This walkthrough follows a nanobody, a small single-domain antibody, as its predicted grip on a bacterial NYN domain-containing protein is tested one step at a time. Each step makes one or more substitutions in the best design so far, called the parent sequence. The complexes are computer models, and every verdict on binding is computed from them, not measured in a laboratory.

Target, NYN domain-containing protein: MQKPLDNFAYIDNTNLYKGCKAEGFKVDYIKFRRYLTERHKVKIAYMFIGFVAGNEEMYKQFQEWGYTLIFKPTIPNEGAIKGNCDAELVLQATIDFYEKKYEQAIIVTSDGDFACLVKFLQKSNSLGAILSPRLSERCSSLLKRIGVKITFLPEVKNLIEYIK

Starting nanobody: QVQLQESGGGLVQPGGSLRLSCAASGRDIEDYNASWFRQAPGKEREFVATAPWDGFRPFYADSVQGRFTVSRDNAKNTVYLQMNSLKPEDTAVYYCAIREGFGPGEGYDYWGQGTQVTVSS

Co-folded model of the target and the binder:
Amino acid sequence: MQKPLDNFAYIDNTNLYKGCKAEGFKVDYIKFRRYLTERHKVKIAYMFIGFVAGNEEMYKQFQEWGYTLIFKPTIPNEGAIKGNCDAELVLQATIDFYEKKYEQAIIVTSDGDFACLVKFLQKSNSLGAILSPRLSERCSSLLKRIGVKITFLPEVKNLIEYIK
Amino acid sequence: QVQLQESGGGLVQPGGSLRLSCAASGRDIEDYNASWFRQAPGKEREFVATAPWDGFRPFYADSVQGRFTVSRDNAKNTVYLQMNSLKPEDTAVYYCAIREGFGPGEGYDYWGQGTQVTVSS
């Protein structure tokens, strides 16, 4: 008898952090990792995060808490132009899909730049959830128009918020 | 606009203690990571300690681990560095710096002007 695979999460950390903060709460990353395991059967939680020299101990703490870090490429700020930081997430989720590493993908973002990945996963019956750090009115219309169920993290903040 | 002002530096004998303060104005710093750096004459600036965003442990450079303690008092909008068992090699200008959480960027958003610490007989 074959056992189902577990799920993987793909987390745009800047969107998660800033989105929850804009909705009035701080995410507790220990509680959030537990939430992903208990509510979404997540075995590997990929966190896509910008690299800042000198923050290595904070990156170690994320790893201790059960996140697998993938550092987004950075481009020096030359005016208003920045590189595409979302490509690493889409690439990793797509490779893992074709290598059959997860049952379903959990995509943590409110950003419409991920709409193509979400459509692909939906059509392939491999989308487990979209977890939006922002409430519906501030979540991208590109994501909402796909017609998939979106869980809005502020509505479950009692499970994931940091309380001093 | 956030402004940072360090204080508490001075001359101290080896083995002594000092407490540095970094007072912020213009915005609450509760949502920022706050770090201390130091720079001795002729050397590159080096990391000392971070009083991080809520939920993270403080962390320290190896050279100060066990001797220095970083803390914060959000009600006073102030970050502290308690320096014990001071050594001559701790002599430097100490800078306070803050950065909004985990946002993208290449470094710290705001820096103070620095306070001189001198450890000498």

Residues are numbered sequentially along each chain, not by an antibody scheme. The starting design sits across target helices and neighboring loops, using all three of its binding loops (CDRs).

In CDR1, binder E30 and D31 form salt bridges with target K26 and K21, and N33 rests against target M58. In CDR2, W53 lies on target Y17, while D54 pairs with target K26 and touches target Y162. G55 makes a backbone hydrogen bond to that tyrosine. F56 covers a helical patch of target M58, Q61, F62 and W65; R57 holds target Q61 and E64; F59 leans on target E57. In CDR3, R99 meets target V52, and F102 fills a space between target Y17, M58 and F62.

## Step 1: F59->L

Does the F59->L variant outperform the parent sequence at binding?

Prediction: No, it underperforms, by a plain margin. The parent sequence stays as it is. F59, in CDR2, packs against target E57. The model gives no reliable placement for L59, so its new contacts cannot be read. One inference is that leucine, lacking an aromatic ring, replaces that flat surface poorly.

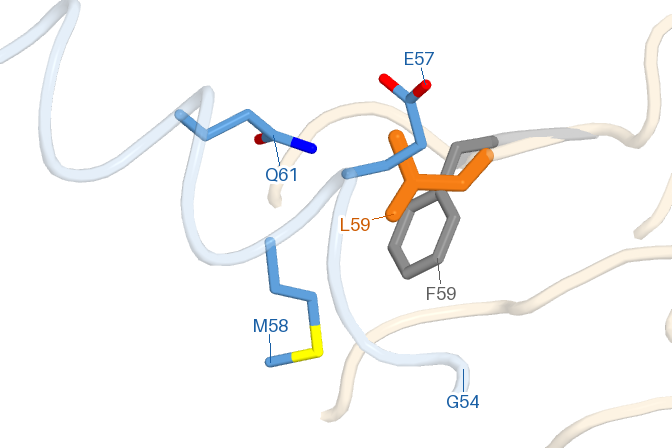
F59->L near target G54, E57, M58 and Q61, laid onto the earlier pose, with the old side chain gray, the new one orange and the target's residues blue. In every panel, a dashed line is a polar contact in that particular model; the text counts only contacts that most of the models share.

## Step 2: D54->P

Tell me whether D54->P affects how the binder binds the target.

Prediction: It seems to: binding improves by a large margin, and P54 joins the parent sequence. In CDR2, D54 forms a salt bridge with target K26 and touches target Y162. P54 gives up the charge pairing but still packs against both residues. Proline's rigidity may help hold the loop in a suitable shape, though the contacts alone don't prove it.

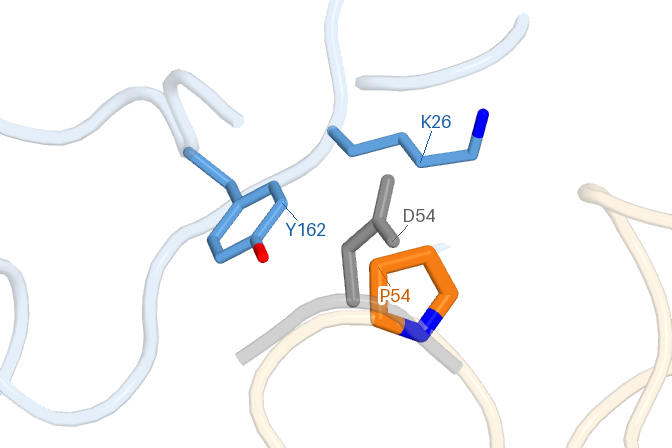
D54->P beside target K26 and Y162.

## Step 3: D31->N

Relative to the parent sequence, would D31->N be expected to raise or lower binding?

Prediction: Lower it, most likely, by a plain margin, so D31 stays. In the current parent, this CDR1 residue packs on target K21 and forms a salt bridge with target K26. N31 still packs on K21, but the salt bridge is gone. Asparagine is close to aspartate in size but uncharged, so the lost charge is the likely reason.

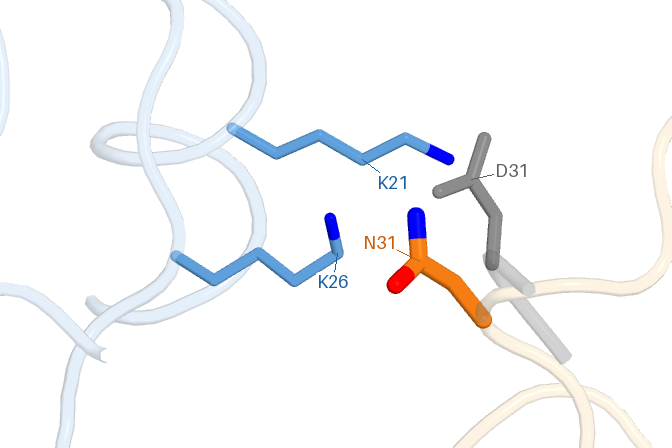
D31->N beside target K21 and K26.

## Step 4: D31->G/F102->A/G105->V

How does D31->G/F102->A/G105->V alter the way the binder recognises the target?

Prediction: Recognition worsens by a large margin, and the parent sequence is kept. D31 engages target K21 and K26. F102, in CDR3, packs among target Y17, Y29, I49, M58 and F62, while G105 only skims G79 and I81. The variant's modelled pose is too uncertain to show what replaces these contacts. Losing both an acid and a large aromatic ring plausibly hurts, but the shares can't be separated.

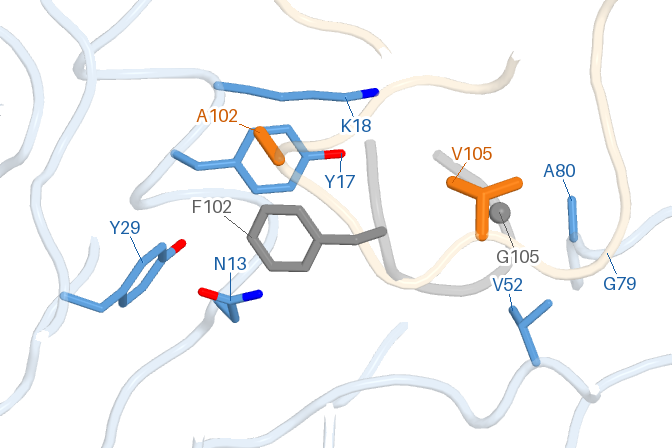
F102->A and G105->V near target N13, Y17, K18, Y29, V52, G79 and A80, laid onto the earlier pose.

## Step 5: G55->V

I'm worried G55->V might wreck binding. Should I be?

Prediction: Yes, binding is predicted to worsen by a large margin, so G55 remains. In the parent, this CDR2 glycine has only light contact with target W65 and Y162. V55 packs more fully on both, yet nearby binder P52 loses its contact with target M58. The added bulk may disturb the loop; extra contact here clearly doesn't bring a better prediction.

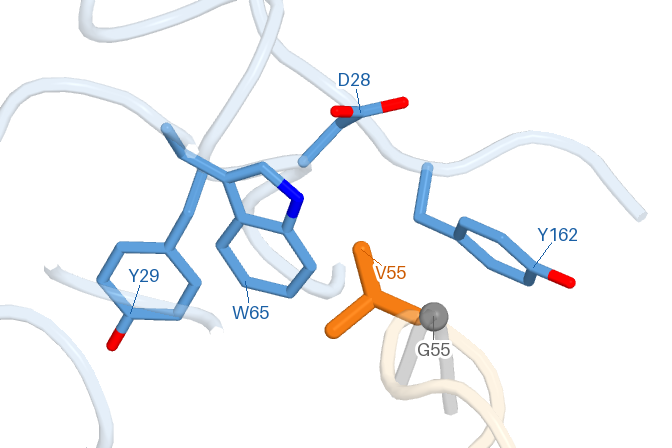
G55->V near target D28, Y29, W65 and Y162.

## Step 6: R57->K/F59->P/P104->K

Does the R57->K/F59->P/P104->K variant outperform the parent sequence?

Prediction: No, it underperforms by a large margin and is set aside. R57 bonds to target Q61 through its backbone, packs on it, and forms a salt bridge with target E64. F59 packs on target E57 and M58, while P104 in CDR3 lies only loosely near G50, V52 and T74. None of the three replacements has a trustworthy modelled position. F59->P removes an aromatic ring, a plausible contributor, but this combination cannot assign blame.

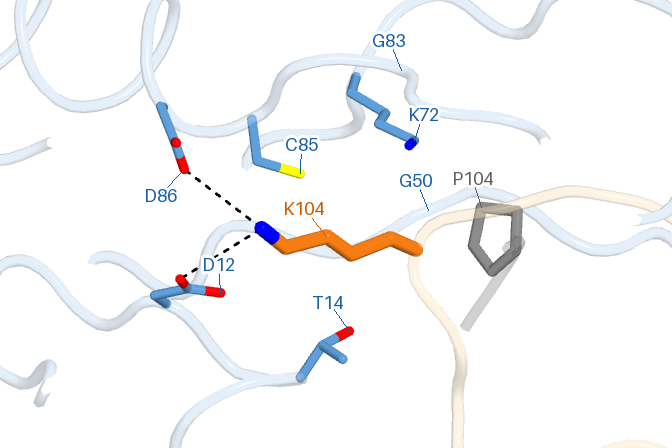
P104->K near target D12, T14, G50, K72, G83, C85 and D86.

## Step 7: D31->N/P54->R/F56->L

Tell me whether D31->N/P54->R/F56->L affects how the binder binds the target.

Prediction: It seems to: binding weakens by a large margin, and the parent sequence stands. D31 pairs with target K26 and packs on K21; P54 touches K26 and Y162; F56 covers target M58, Q61, F62 and W65. The variant's contacts can't be read with confidence. D31->N alone is already predicted to be worse, and P54->R places a positive charge near a lysine, but the effects of P54->R and F56->L remain entangled.

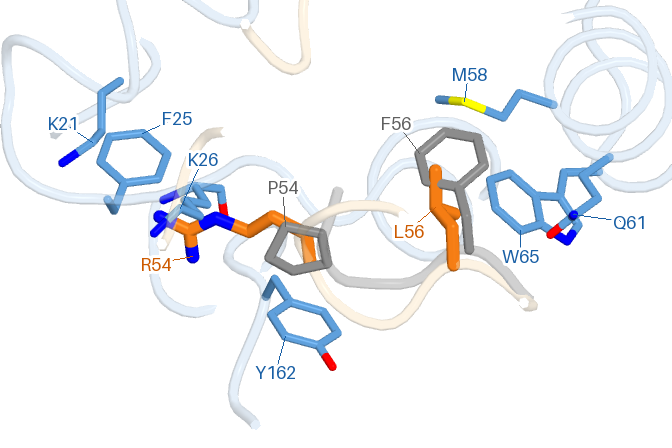
F56->L and P54->R near target K21, F25, K26, M58, Q61, W65 and Y162, laid onto the earlier pose.

## Step 8: D31->E

Relative to the parent sequence, would D31->E be expected to raise or lower binding?

Prediction: Lower it, most likely, and by a large margin. D31 is retained. The listed contacts are the same before and after: packing on target K21 and a salt bridge with target K26. They therefore don't explain the drop. Glutamate keeps the charge but has a longer side chain, so the site may be sensitive to length as well as charge.

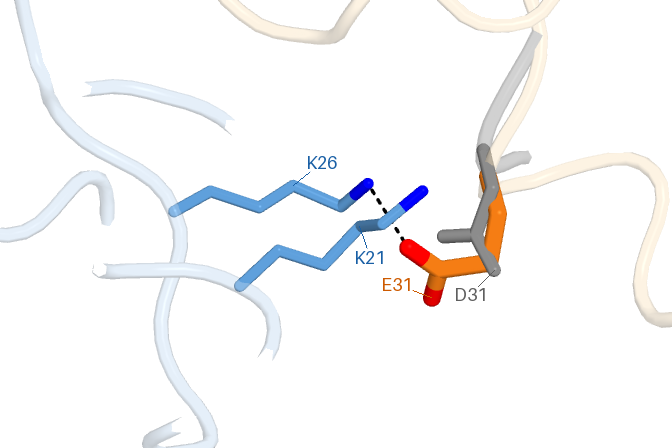
D31->E beside target K21 and K26.

## Step 9: E30->L/F56->L/F59->L

How does E30->L/F56->L/F59->L alter the way the binder recognises the target?

Prediction: Recognition worsens by a large margin, leaving the parent sequence unchanged. E30 lies near target K26, F56 spans M58, Q61, F62 and W65, and F59 packs on E57 and M58. The model offers no dependable view of the three leucines. The set removes one acid and two aromatic rings, a plausible cause overall. Only F59->L has been tried alone, where it is also predicted to be worse.

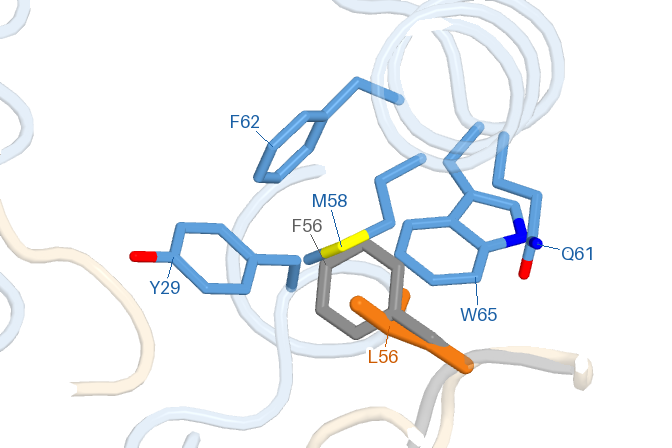
F56->L near target Y29, M58, Q61, F62 and W65, laid onto the earlier pose.

## Step 10: P104->M

I'm worried P104->M might wreck binding. Should I be?

Prediction: No, it seems to leave binding about the same. With no clear gain, P104 stays in the parent sequence. This CDR3 proline sits loosely near target G50, V52 and T74; M104 sits just as loosely near T14, G50 and V52. Swapping one set of slight contacts for another plausibly explains the small effect.

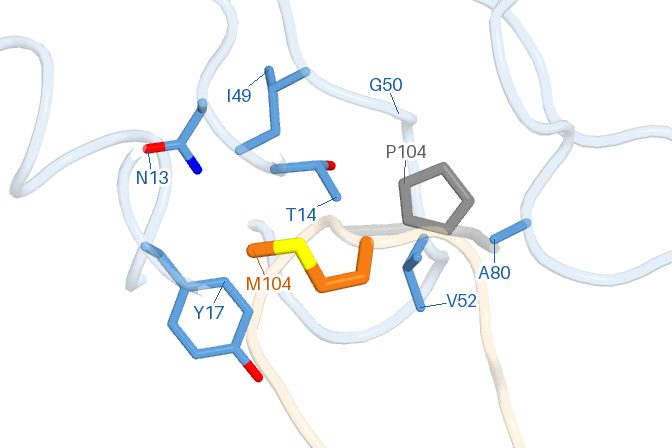
P104->M near target N13, T14, Y17, I49, G50, V52 and A80.

## Step 11: G101->A

Does the G101->A variant outperform the parent sequence at binding?

Prediction: Yes, it outperforms by a large margin, and A101 is carried forward. G101, in CDR3, only grazes target Y17. A101 forms a backbone hydrogen bond to target N55. Elsewhere, binder N33 also bonds to N55, F56 gains contact with target Y29, and R99 bonds to the backbone of target A53. Alanine is less flexible than glycine, so it may steady the loop in a pose that allows these contacts.

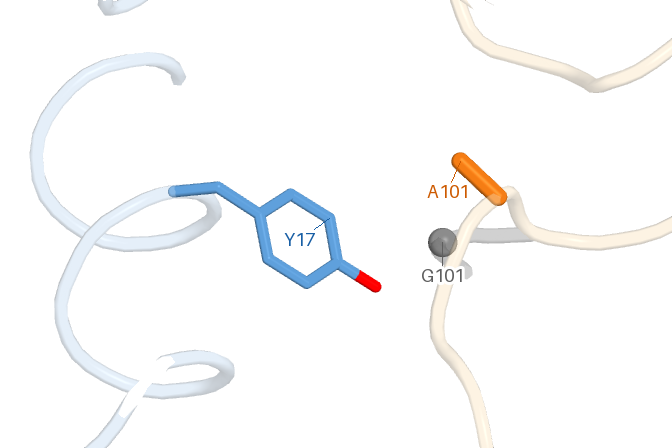
G101->A beside target Y17.

## Step 12: E30->R/F56->L/G103->H

Tell me whether E30->R/F56->L/G103->H affects how the binder binds the target.

Prediction: It seems to: binding weakens by a large margin, and the parent sequence remains. E30 packs on target K26; F56 covers Y29, M58, Q61, F62 and W65; G103 in CDR3 passes lightly by Y17 and V52. The variant's placement is unclear. E30->R brings a positive charge toward a lysine, which could cause repulsion, but the three effects can't be untangled.

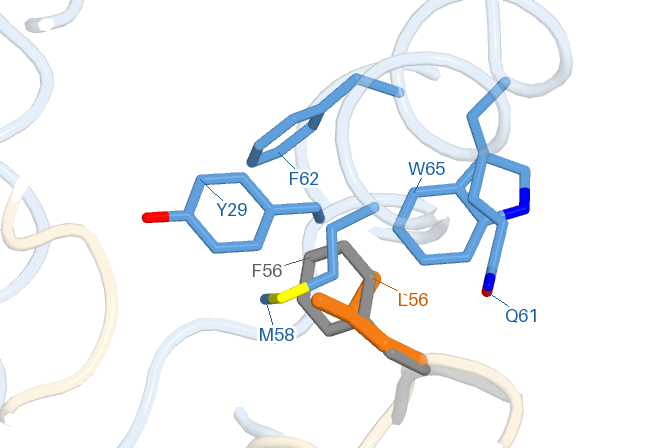
F56->L near target Y29, M58, Q61, F62 and W65, laid onto the earlier pose.

## Step 13: W53->I

Relative to the parent sequence, would W53->I be expected to raise or lower binding?

Prediction: Neither; it would likely leave binding about the same, so W53 stays for now. In the parent, this CDR2 tryptophan packs on target K26, V27 and Y29. I53 packs on Y17 instead. E30 gains a salt bridge with target K26, and D31 reaches Y17, but N33 loses M58 and P54 loses K26. These gains and losses may roughly cancel.

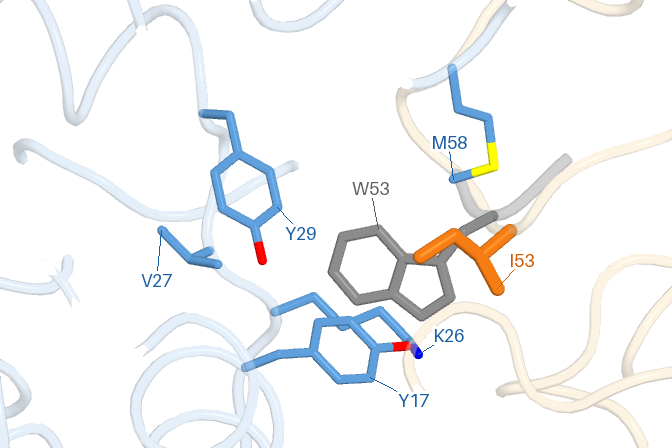
W53->I near target Y17, K26, V27, Y29 and M58.

## Step 14: E30->K

How does E30->K alter the way the binder recognises the target?

Prediction: Recognition worsens by a large margin, and E30 is kept. E30 packs on target K26 from CDR1. K30 makes a backbone hydrogen bond to that same lysine, while N33 loses its bond to target N55. Replacing an acid with a base puts two positive side chains near each other, and their repulsion is a likely reason for the drop.

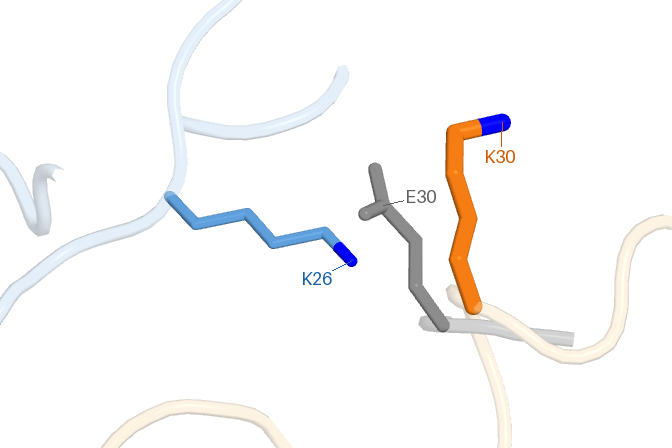
E30->K beside target K26.

## Step 15: E30->D/W53->I/F59->W

I'm worried E30->D/W53->I/F59->W might wreck binding. Should I be?

Prediction: No, it should enhance it, by a plain margin. All three substitutions enter the parent sequence. D30 forms salt bridges with target K21 and K26, plus a backbone hydrogen bond to K26. I53 packs on Y17, and W59 keeps F59's contacts with E57 and M58. D31 also gains Y17, while N33 and P52 lose M58 and P54 loses K26. The added charge pairing may help, but W53->I alone is neutral and the other two aren't isolated.

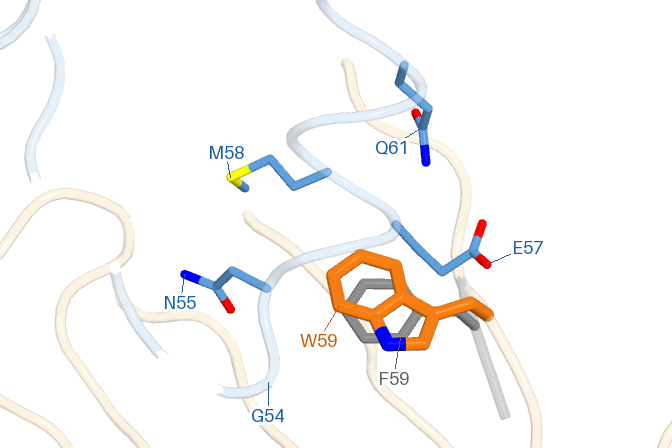
F59->W near target G54, N55, E57, M58 and Q61.

## Step 16: P52->G/W59->F/G105->S

Does the P52->G/W59->F/G105->S variant outperform the parent sequence?

Prediction: No, it underperforms by a large margin, so the parent sequence is kept. P52 lies lightly against target M58, and G52 has no lasting contact. W59 touches E57 and M58, whereas F59 keeps only E57. Position 105 has slight contacts either way. R57 gains a salt bridge with target E57, but D30 loses its backbone bond to K26. That loss may contribute; the contacts don't single out a cause.

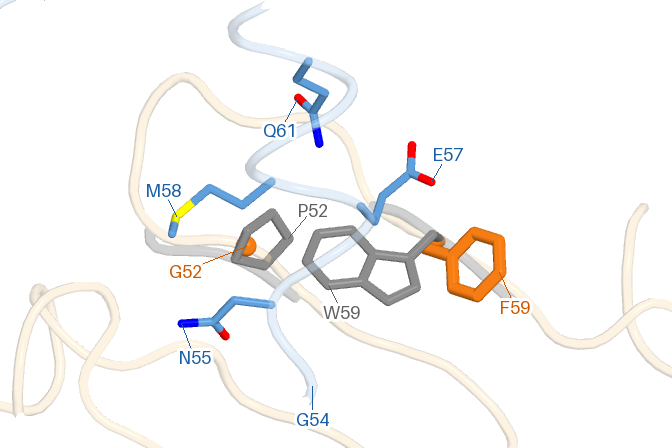
W59->F and P52->G near target G54, N55, E57, M58 and Q61.

## Step 17: R99->S

Tell me whether R99->S affects how the binder binds the target.

Prediction: It doesn't appear to; binding stays about the same, and R99 is retained. This CDR3 arginine packs on target V52, while S99 makes only slight contact there. The smaller side chain gives up surface, but that contact probably contributes little to the predicted binding.

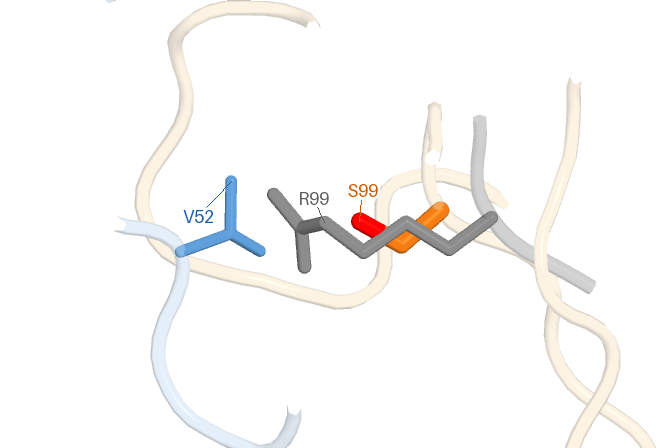
R99->S beside target V52.

## The design that emerges

The best design is the parent sequence from Step 15, carrying E30->D, W53->I, D54->P, F59->W and G101->A. It is predicted to bind far better than the starting design.

Final nanobody: QVQLQESGGGLVQPGGSLRLSCAASGRDIDDYNASWFRQAPGKEREFVATAPIPGFRPWYADSVQGRFTVSRDNAKNTVYLQMNSLKPEDTAVYYCAIREAFGPGEGYDYWGQGTQVTVSS

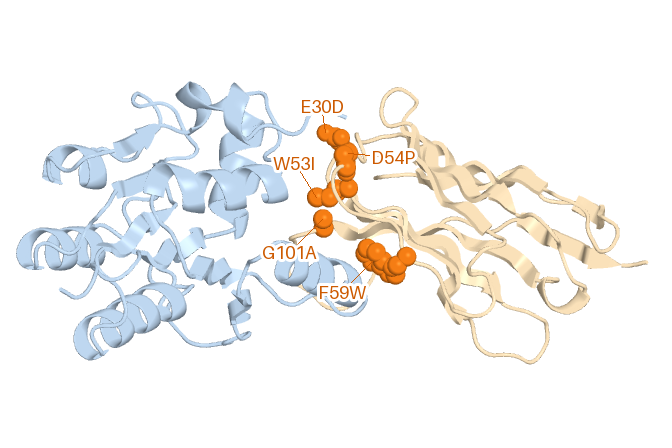
The whole final complex, with the target pale blue, the binder pale orange, and side chains that differ from the start shown as orange spheres.

## What this target wants from a binder

The predictions favor acidic side chains in CDR1, facing target K21 and K26. Aspartate is the best choice tried at position 31: asparagine is worse and glutamate much worse. At position 30, an acid is favored over lysine, and aspartate belongs to an improved set, though its own share is unknown. Placing a positive charge beside K26 looks risky.

In CDR2, they favor proline at 54 and glycine at 55, where valine is costly despite its added contacts. An aromatic residue is the safer choice at 59: leucine is worse alone, while tryptophan arrives with an improved set. Keeping F56 on the helical patch of M58, Q61, F62 and W65, and R57 beside Q61 and E64, is sensible but less certain, because their replacements appear only in combinations.

In CDR3, alanine at 101 is strongly favored over glycine. F102 fills a largely hydrophobic pocket and seems worth keeping, although its removal is never tested alone. Positions 53, 99 and 104 look more forgiving: isoleucine, serine and methionine, respectively, leave predicted binding about the same.

The broader lesson is to match the lysines with well-placed acids, cover the helical patch with aromatic rings, and respect the shape of the loops. Counting contacts isn't enough: G55->V gains packing and D31->E keeps its contacts, yet both are predicted to be much worse.